# Shaping a minibinder against mannosylfructose-phosphate synthase

The target is mannosylfructose-phosphate synthase, a sugar-transferring enzyme from Photobacterium. The site is a mostly helical surface where aliphatic and aromatic side chains lie among lysines and an arginine.

Target sequence: MKNKICFITTDLGMGGAERQICDLADELYNLGNKIMIISLTGKLDVKPKNSDIEIIELGMKKTLLGLIKALYSAHHILKKFDPSVVHSHMIHGNMFARLLRTFTKMPRLVCTAHNTNEGGKGRVLAYKYTNFLADINTNVSDEAVEAFVKSGAVKENQMIAVGNGFDDKKFTFSQQARILKRQALNIDDDTFLYLAVGRLEEQKDYPNMLNAMSIVVNNAIAQGKKVKLAIIGQSYLEQELKQLTKTLGLDDFVVFLGLQRDVECWLSGADCFVLSSEYEGFCLVTAEALLTQCLVVATDCGGVKEGVGDGGFVVPPQNSKALAEAMITALTIPKEEKDKLIKKGRDRIINHYSISAITKTWLKIYQSK

The binder has 75 residues and meets this surface with two helices and their flanking loops.

Starting binder sequence: SDLFADGDLSPDEWAVAELIAEKIAEDIEGRFEVFKAEKGEGTEEDLLREFLADIAEAFDDAFAWLSGEDPDDDN

Computed backbone of the complex, before any changes:
């Protein structure tokens, strides 16, 4: 159980991958492991919560001589720390760790890519010709693994999927957040609130959702029910989507909130999270909605069905009627069935995708031969 | 690009550079044998030319990153 684990990453800049690296380091530390993080270039926008986790900023100059100096320094750091596992992250951290392994004791090297596309033939070939220096590669989803295999960066047996971990303490239901957010929308307890979160771009297929919402509104009016849809996000389609909302007669039922920093609070205010996307990777916000005990209505795209499981309603993409039918089912679901579904969805994410659950998966990978 | 702008290496850092160069040379020879086995066809000269082109392309990407022309990872 107790391991000495060294992470090697390009930097700790602002991003989802860097947050995941830090969250994993924190959980490994909390389980009694010794953790050290080597950052090559020294950005430190995010860091682990536990101050006992040593972060070494090599300050590597991006030159050949700078690389050699960094390799020399890392060699001596690892010689002193004597890790049983090195876990490298991102293309340049991965290549650095592989080079380092050619002359540094590394009983186990695990390399994580953190993306679906490396963007260039040179990076693909760098993986292809150096994979034998790693014990295993990982990526964040089955889709990402398939893309790396298809490009030739790895063979099928050289990379496995390990999903992102979710913070089930941050994403949990808050009655106070619910009250405040519903007050901000000027809606009462009898109003059923749908929530969408994401960039206003073609991938998310918000026209699918708005067409579905038109059907939902007509049904709600006929049944004497109040409904509202809040959309968090922005990007170049915002004005087009606002015009479509007007054309569909939805101005009283749809609000565009722009960017919001407290999505977890908005999820507590909502009754049902809705995803209309044509394609997705895992869709982190869907998992966050399940953790926050929203009902979930989502399109069957990418890894969304796997994440949702039987804890929500999954419908075909590009089918506004099917989406509307699921949204109406969510609107009319009896309380006892709602509570059972919400518990099932939250338990699924906690058991399979929480930071704690994912860390157990990493420990098995670290201990494999 | 100025790949050597970071000044001189100490004797111990030069030793690391030399060791890495030796390991890369050994690995390239071994990787070529795997490359030939995976391709299965072609003259050895044609296969070597293709293999060295792949290696050159991987190094070109590394040089672009080290020179600051390639952005940091898109992660």
């Amino acid at each position: 159980m107790k391991n000495k684990i060294c992470f090697i990453t390009t930097d700790l800049g602002m991003g989802g991958a860097e947050r995941q690296i830090c969250d994993l380091a924190d959980e490994l530390y909390n389980l009694g492991n010794k953790i050290m993080i080597i950052s090559l270039t020294g950005k430190l926008d995010v860091k682990p919560k536990n101050s006992d986790i040593e972060i070494i900023e090599l300050g590597m100059k991006k030159t050949l001589l700078g690389l050699i100096k960094a390799l020399y320094s890392a060699h001596h750091i690892l010689k002193k720390f004597d890790p049983s596992v090195v876990h490298s992250h991102m293309i340049h951290g991965n290549m650095f760790a592989r080079l380092l392994r050619t002359f540094t004791k590394m009983p186990r090297l695990v390399c994580t890519a953190h993306n679906t596309n490396e963007g260039g033939k040179g990076r693909v070939l760098a993986y292809k010709y150096t994979n034998f220096l790693a014990d295993i590669n990982t990526n964040v989803s089955d889709e990402a693994v398939e893309a790396f295999v298809k490009s030739g960066a790895v063979k099928e047996n050289q990379m496995i999927a390990v999903g992102n971990g979710f913070d089930d303490k941050k994403f949990t239901f808050s009655q106070q957040a619910r009250i405040l957010k519903r007050q901000a929308l000027n809606i009462d307890d009898d109003t059923f609130l749908y929530l969408a979160v994401g960039r206003l771009e073609e991938q998310k297929d918000y026209p699918n959702m708005l067409n579905a919402m038109s059907i939902v509104v007509n049904n709600a009016i006929a049944q004497g029910k109040k409904v509202k849809l809040a959309i968090i996000g922005q990007s170049y389609l915002e004005q087009e989507l606002k015009q479509l909302t007007k054309t569909l007669g939805l101005d009283d039922f749809v609000v565009f909130l722009g960017l919001q920093r407290d999505v977890e609070c908005w999820l507590s205010g909502a009754d049902c999270f809705v995803l209309s996307s044509e394609y997705e990777g895992f869709c982190l916000v869907t998992a966050e909605a399940l953790l926050t005990q929203c009902l979930v209505v989502a399109t069957d795209c990418g890894g969304v069905k796997e994440g949702v499981g039987d804890g929500g309603f999954v419908v075909p993409p590009q089918n506004s009627k099917a989406l509307a039918e699921a949204m109406i089912t969510a609107l009319t679901i009896p309380k006892e069935e709602k509570d059972k579904l919400i518990k099932k969805g939250r338990d699924r994410i906690i058991n399979h995708y929480s930071i704690s659950a994912i860390t157990k998966t990493w420990l098995k990978i670290y201990q494999s031969k | 690009s100025d790949l050597f702008a970071d000044g001189d290496l100490s004797p111990d850092e030069w030793a690391v550079a030399e060791l890495i160069a030796e390991k890369i040379a050994e690995d390239i020879e071994g990787r070529f044998e795997v490359f030939k086995a995976e391709k299965g066809e072609g003259t050895e000269e044609d296969l070597l030319r293709e293999f060295l082109a792949d290696i050159a392309e991987a190094f070109d990407d590394a040089f672009a990153w080290l020179s600051g022309e390639d952005p940091d990872d898109d992660n």

Each candidate makes one replacement in the template, meaning the best design so far, and is compared with it. All structures and binding effects are computed rather than measured, so they may be mistaken.

## The charged rim and the tail

With Glu38→Gln in place, the binder is predicted to bind worse. In the template, Glu38 on the first helix forms a salt bridge with target Lys155. Glutamine has a similar size but no charge, and the candidate finds no reliable placement on the target, which suggests that the charge matters. Glu38 stays.

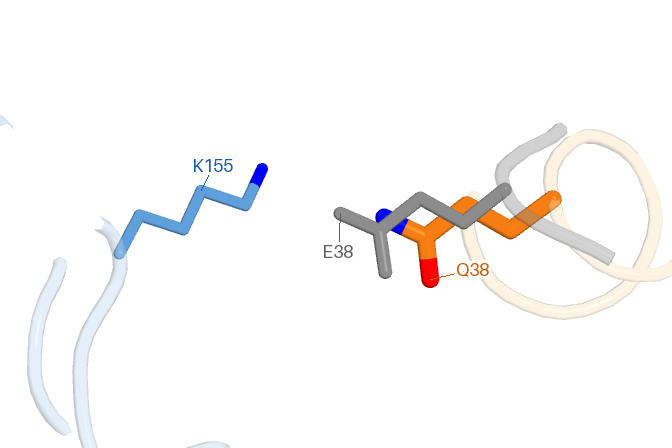
Glu38→Gln beside target Lys155, with the old side chain in gray, the new one in orange and target residues in blue. The close-ups each come from a single predicted structure, whose polar contacts are dashed; the text counts only contacts that most of the models share.

For Asn75→Ile, the model gives impaired binding. The binder's last residue only grazes target Ala17, Glu18 and Met90, and with isoleucine the docking becomes uncertain. Such faint contacts do not explain the loss, and the template is unchanged.

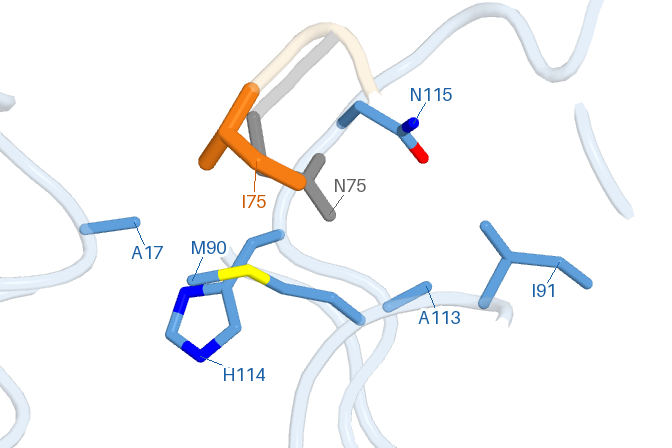
Asn75→Ile with target residues including Ala17, Met90 and His114.

## The aromatic patches and their surroundings

The Glu13→Leu candidate is expected to bind less tightly than the template. Glu13, early in the first helix, rests against target Lys69 and Tyr72 and pairs with the lysine's charge. Leucine cannot make that salt bridge, a likely reason that no dependable complex emerges. Glutamate is kept.

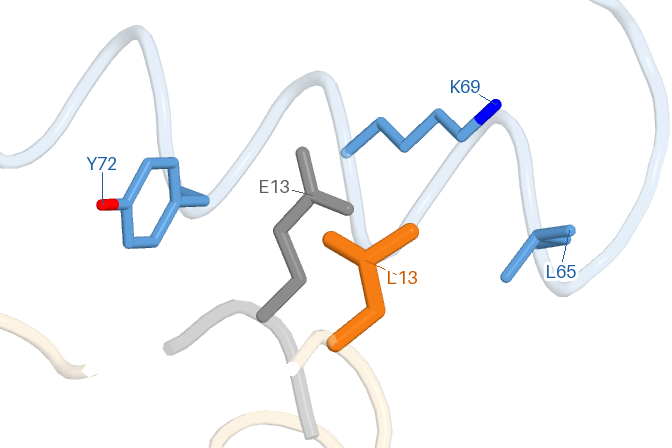
Glu13→Leu with target Leu65, Lys69 and Tyr72.

According to the prediction, Ile55→Leu makes the binder worse at holding the target. Ile55 on the second helix lies against target Tyr129, whereas the leucine candidate has no well-defined binding mode. The two side chains match in size and are both hydrophobic, so the position of the branch probably matters, either against the ring or between the binder's helices. Ile55 remains.

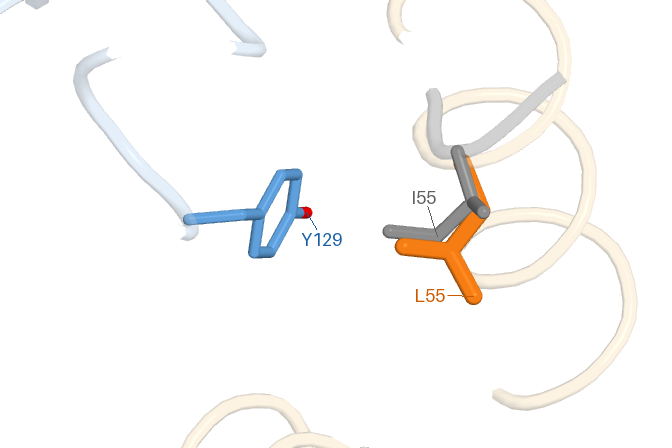
Ile55→Leu next to target Tyr129.

With Leu9→Lys, predicted affinity decreases. Leu9, in the loop before the first helix, nestles among target Leu65, Ile68 and Lys69. Lysine would bring a charge into this greasy spot, beside another positive residue, which may be why the candidate cannot be placed with confidence. It is set aside.

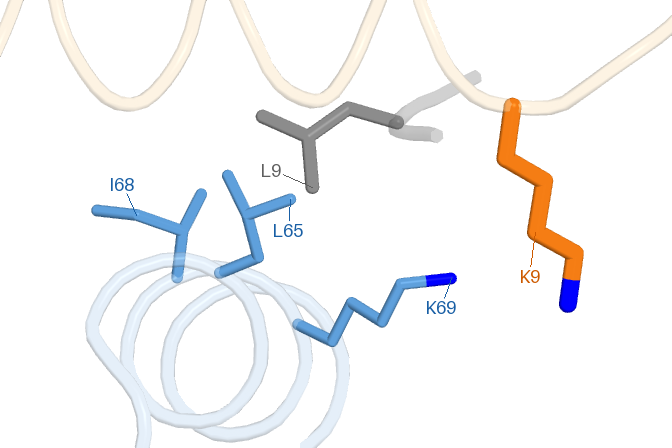
Leu9→Lys laid onto the template's pose, with target Leu65, Ile68 and Lys69.

With Val16→Leu in place, the binder is predicted to bind far better. Val16 on the first helix touches target Tyr72 and Phe103. Leucine keeps both and also reaches target Leu71. Further along, binder Ile24 gains contact with target Leu99, while binder Leu19 loses target Phe103. The longer side chain appears to fill hydrophobic space that valine leaves open, and this candidate becomes the template.

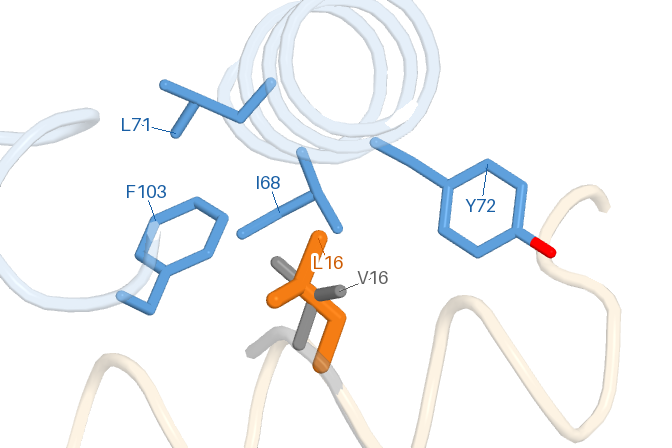
Val16→Leu among target Ile68, Leu71, Tyr72 and Phe103.

For Leu9→Ala, modelled binding is severely impaired. Alanine's methyl group is probably too short to replace leucine against target Leu65, Ile68 and Lys69, and no trustworthy arrangement results. Together with the lysine candidate, this suggests that the position needs both bulk and nonpolar character. Leu9 stays.

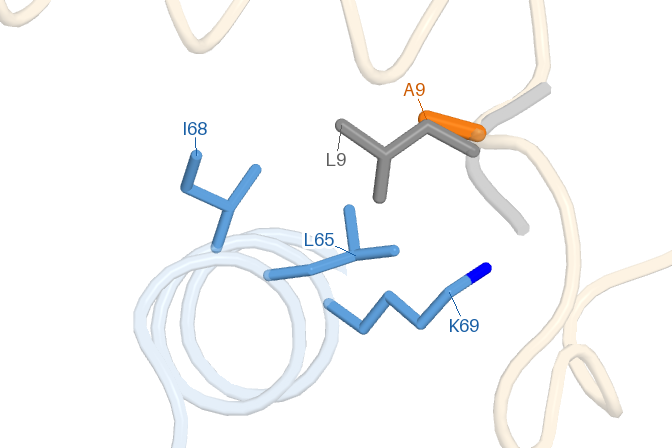
Leu9→Ala with target Leu65, Ile68 and Lys69.

## Helical positions beside target lysines

The Glu57→Ile candidate is expected to bind less tightly than the template. Both side chains, on the second helix, lie against target Lys121 and Leu125. Elsewhere, binder Asp61 loses its packing against target Arg123, although binder Asp72 also escapes the like charge of target Asp11. These opposing changes give no clear explanation, and the replacement is dropped.

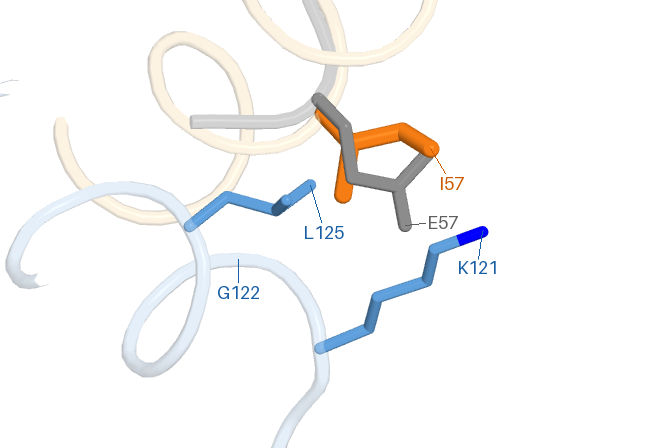
Glu57→Ile with target Lys121, Gly122 and Leu125.

According to the prediction, Glu13→Ile makes the binder much worse at holding the target. The template's glutamate still bridges to target Lys69 and leans on target Tyr72, while the candidate has no convincing docked position. Both leucine and isoleucine fall short here, pointing to the negative charge as the useful feature. Glu13 is retained.

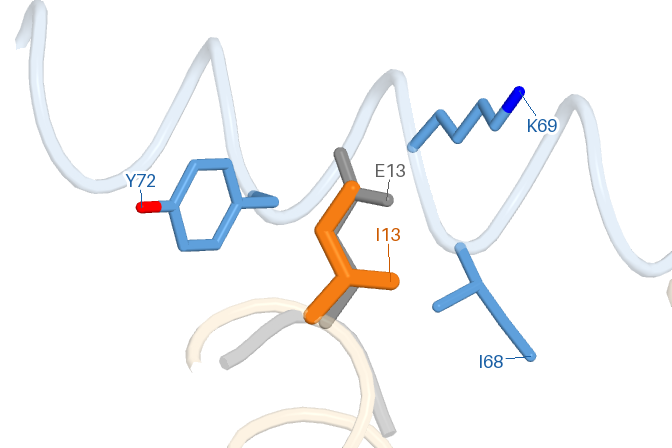
Glu13→Ile with target Ile68, Lys69 and Tyr72.

With Glu57→Pro, computed affinity falls sharply. Glutamate's contacts with target Lys121 and Leu125 give way to an uncertain complex. Proline lacks the backbone amide hydrogen that a helix uses for hydrogen bonding, so it probably distorts the second helix within its binding stretch. The template stands.

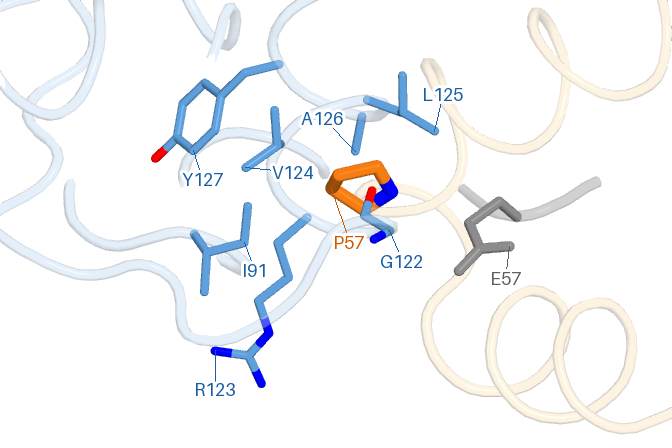
Glu57→Pro laid onto the template's pose, with target residues including Gly122, Arg123 and Leu125.

With Ser67→Pro in place, the binder is predicted to bind far worse. Ser67, at the end of the second helix, only brushes target Lys62, yet the candidate cannot be docked reliably. The backbone is the likelier cause: proline may unsettle neighbouring binder Trp65 and Leu66, which both lie against the target loop around Lys62. Serine is kept.

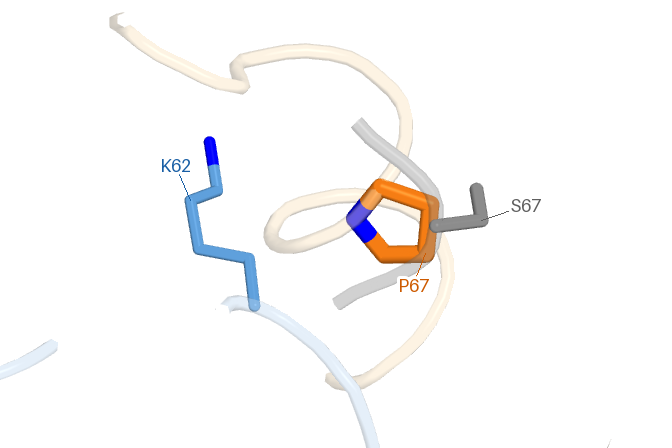
Ser67→Pro laid onto the template's pose, near target Lys62.

## The surface around target Phe132

For Arg31→Gln, the model gives improved binding. Arg31 on the first helix contacts target Phe132, and glutamine touches both that ring and target Tyr129. Binder Asn75 also gains a hydrogen bond to target Glu18. A shorter, neutral side chain may settle more easily against the rings, particularly with the positive target Lys128 nearby. Gln31 joins Leu16 in the template.

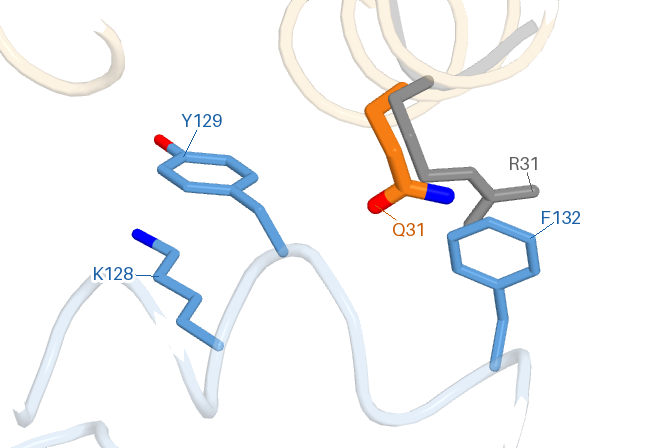
Arg31→Gln with target Lys128, Tyr129 and Phe132.

The Asp27→Ile candidate is expected to bind more tightly than the template. One helical turn from Gln31, both the old and new side chains meet target Phe132. A carboxylate is costly to shield from water, so isoleucine is plausibly the better partner for the ring. Binder Leu19 regains target Phe103, while the hydrogen bonds from binder Asp12 to target Tyr72 and from binder Asn75 to target Glu18 disappear, suggesting that neither is essential. Ile27 is carried forward.

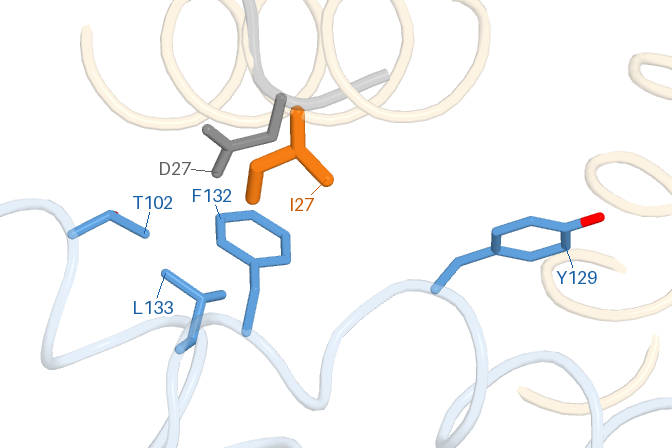
Asp27→Ile with target Thr102, Tyr129, Phe132 and Leu133.

## The flanks of the two helices

According to the prediction, Leu66→Lys makes the binder worse at holding the target. Leu66, late in the second helix, sits against target Lys62, Thr63 and Leu67. Lysine makes no lasting contact, and the binder shifts. Binder Glu57 leaves target Leu125, and binder Asp61 trades its salt bridge with target Arg123 for a hydrogen bond to the backbone of target Gly122. Binder Phe63 reaches target Met95, but binder Asp72 approaches the like charge of target Glu18. Leucine seems to anchor this end of the helix, and it stays.

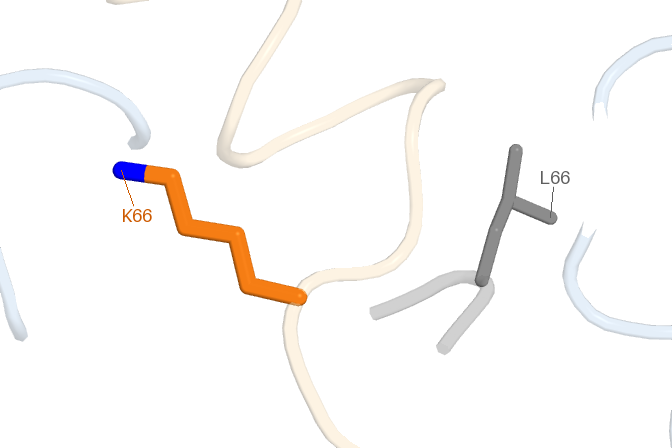
Leu66→Lys with the old binder laid onto the new pose, and no target residue close enough to draw.

With Lys23→Asn, predicted affinity stays about the same. Lys23 on the first helix touches target Thr102. Asparagine keeps that contact and adds hydrogen bonds to the threonine's side chain and backbone. These may merely replace bonds that the same groups would make with water, leaving little net gain. The template keeps lysine.

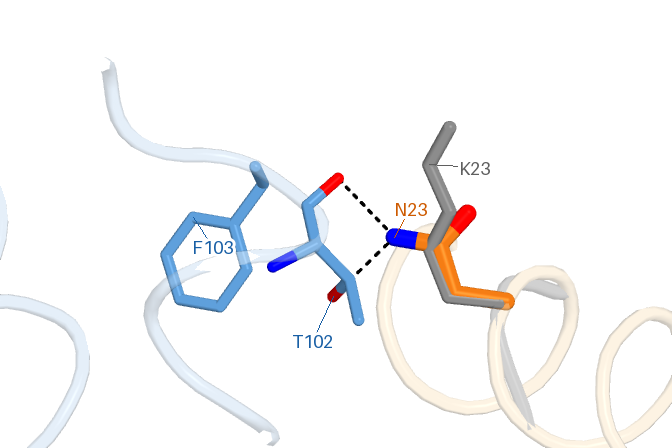
Lys23→Asn with target Thr102 and Phe103.

With Glu57→Tyr in place, the binder is predicted to bind about as well as before. Tyrosine lies against target Lys121 and Leu125, just as glutamate does, so a negative charge seems dispensable here. Given the isoleucine and proline candidates, shape close to the backbone may matter more. Glu57 remains.

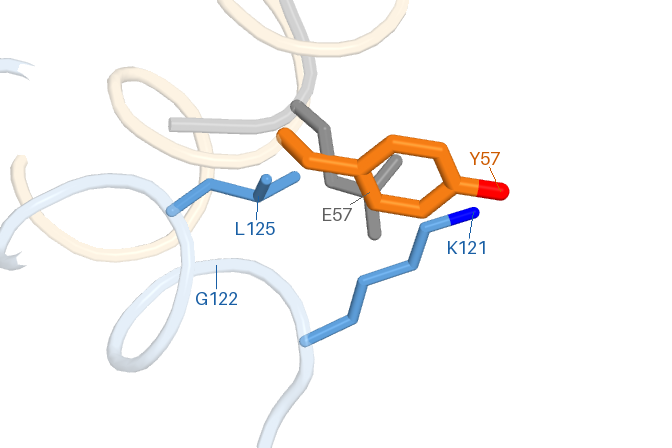
Glu57→Tyr with target Lys121, Gly122 and Leu125.

## The whole interface

The best design of the series carries Val16→Leu, Asp27→Ile and Arg31→Gln. Its interface is modelled with confidence, and it is predicted to bind far better than the starting design.

Final binder sequence: SDLFADGDLSPDEWALAELIAEKIAEIIEGQFEVFKAEKGEGTEEDLLREFLADIAEAFDDAFAWLSGEDPDDDN

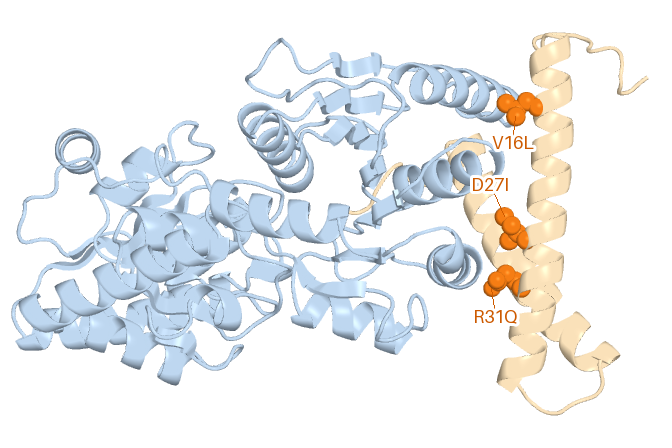
The final complex, with the target in pale blue, the binder in pale orange, and the changed side chains Leu16, Ile27 and Gln31 as orange spheres.

The predictions favor a binder that covers the target's exposed hydrophobic residues with well-fitted nonpolar side chains. That means leucine at binder position 9 against target Leu65 and Ile68, leucine at 16 against target Tyr72 and Phe103, and leucine at 66 beside target Leu67. Around target Tyr129 and Phe132, they favor isoleucine at binder positions 27 and 55 and a neutral glutamine at 31. Binder Ile20 and Trp65 also sit in the modelled interface, though no candidate tests them.

At the rim, the predictions favor glutamate at binder positions 13 and 38, paired with target Lys69 and Lys155. Position 23 accepts asparagine and position 57 accepts tyrosine, without clear benefit. The changes they disfavor are removing those rim salt bridges, putting lysine at 9 or 66, shrinking Leu9, exchanging Ile55 for leucine, placing isoleucine at 57 or 75, and introducing proline into the second helix.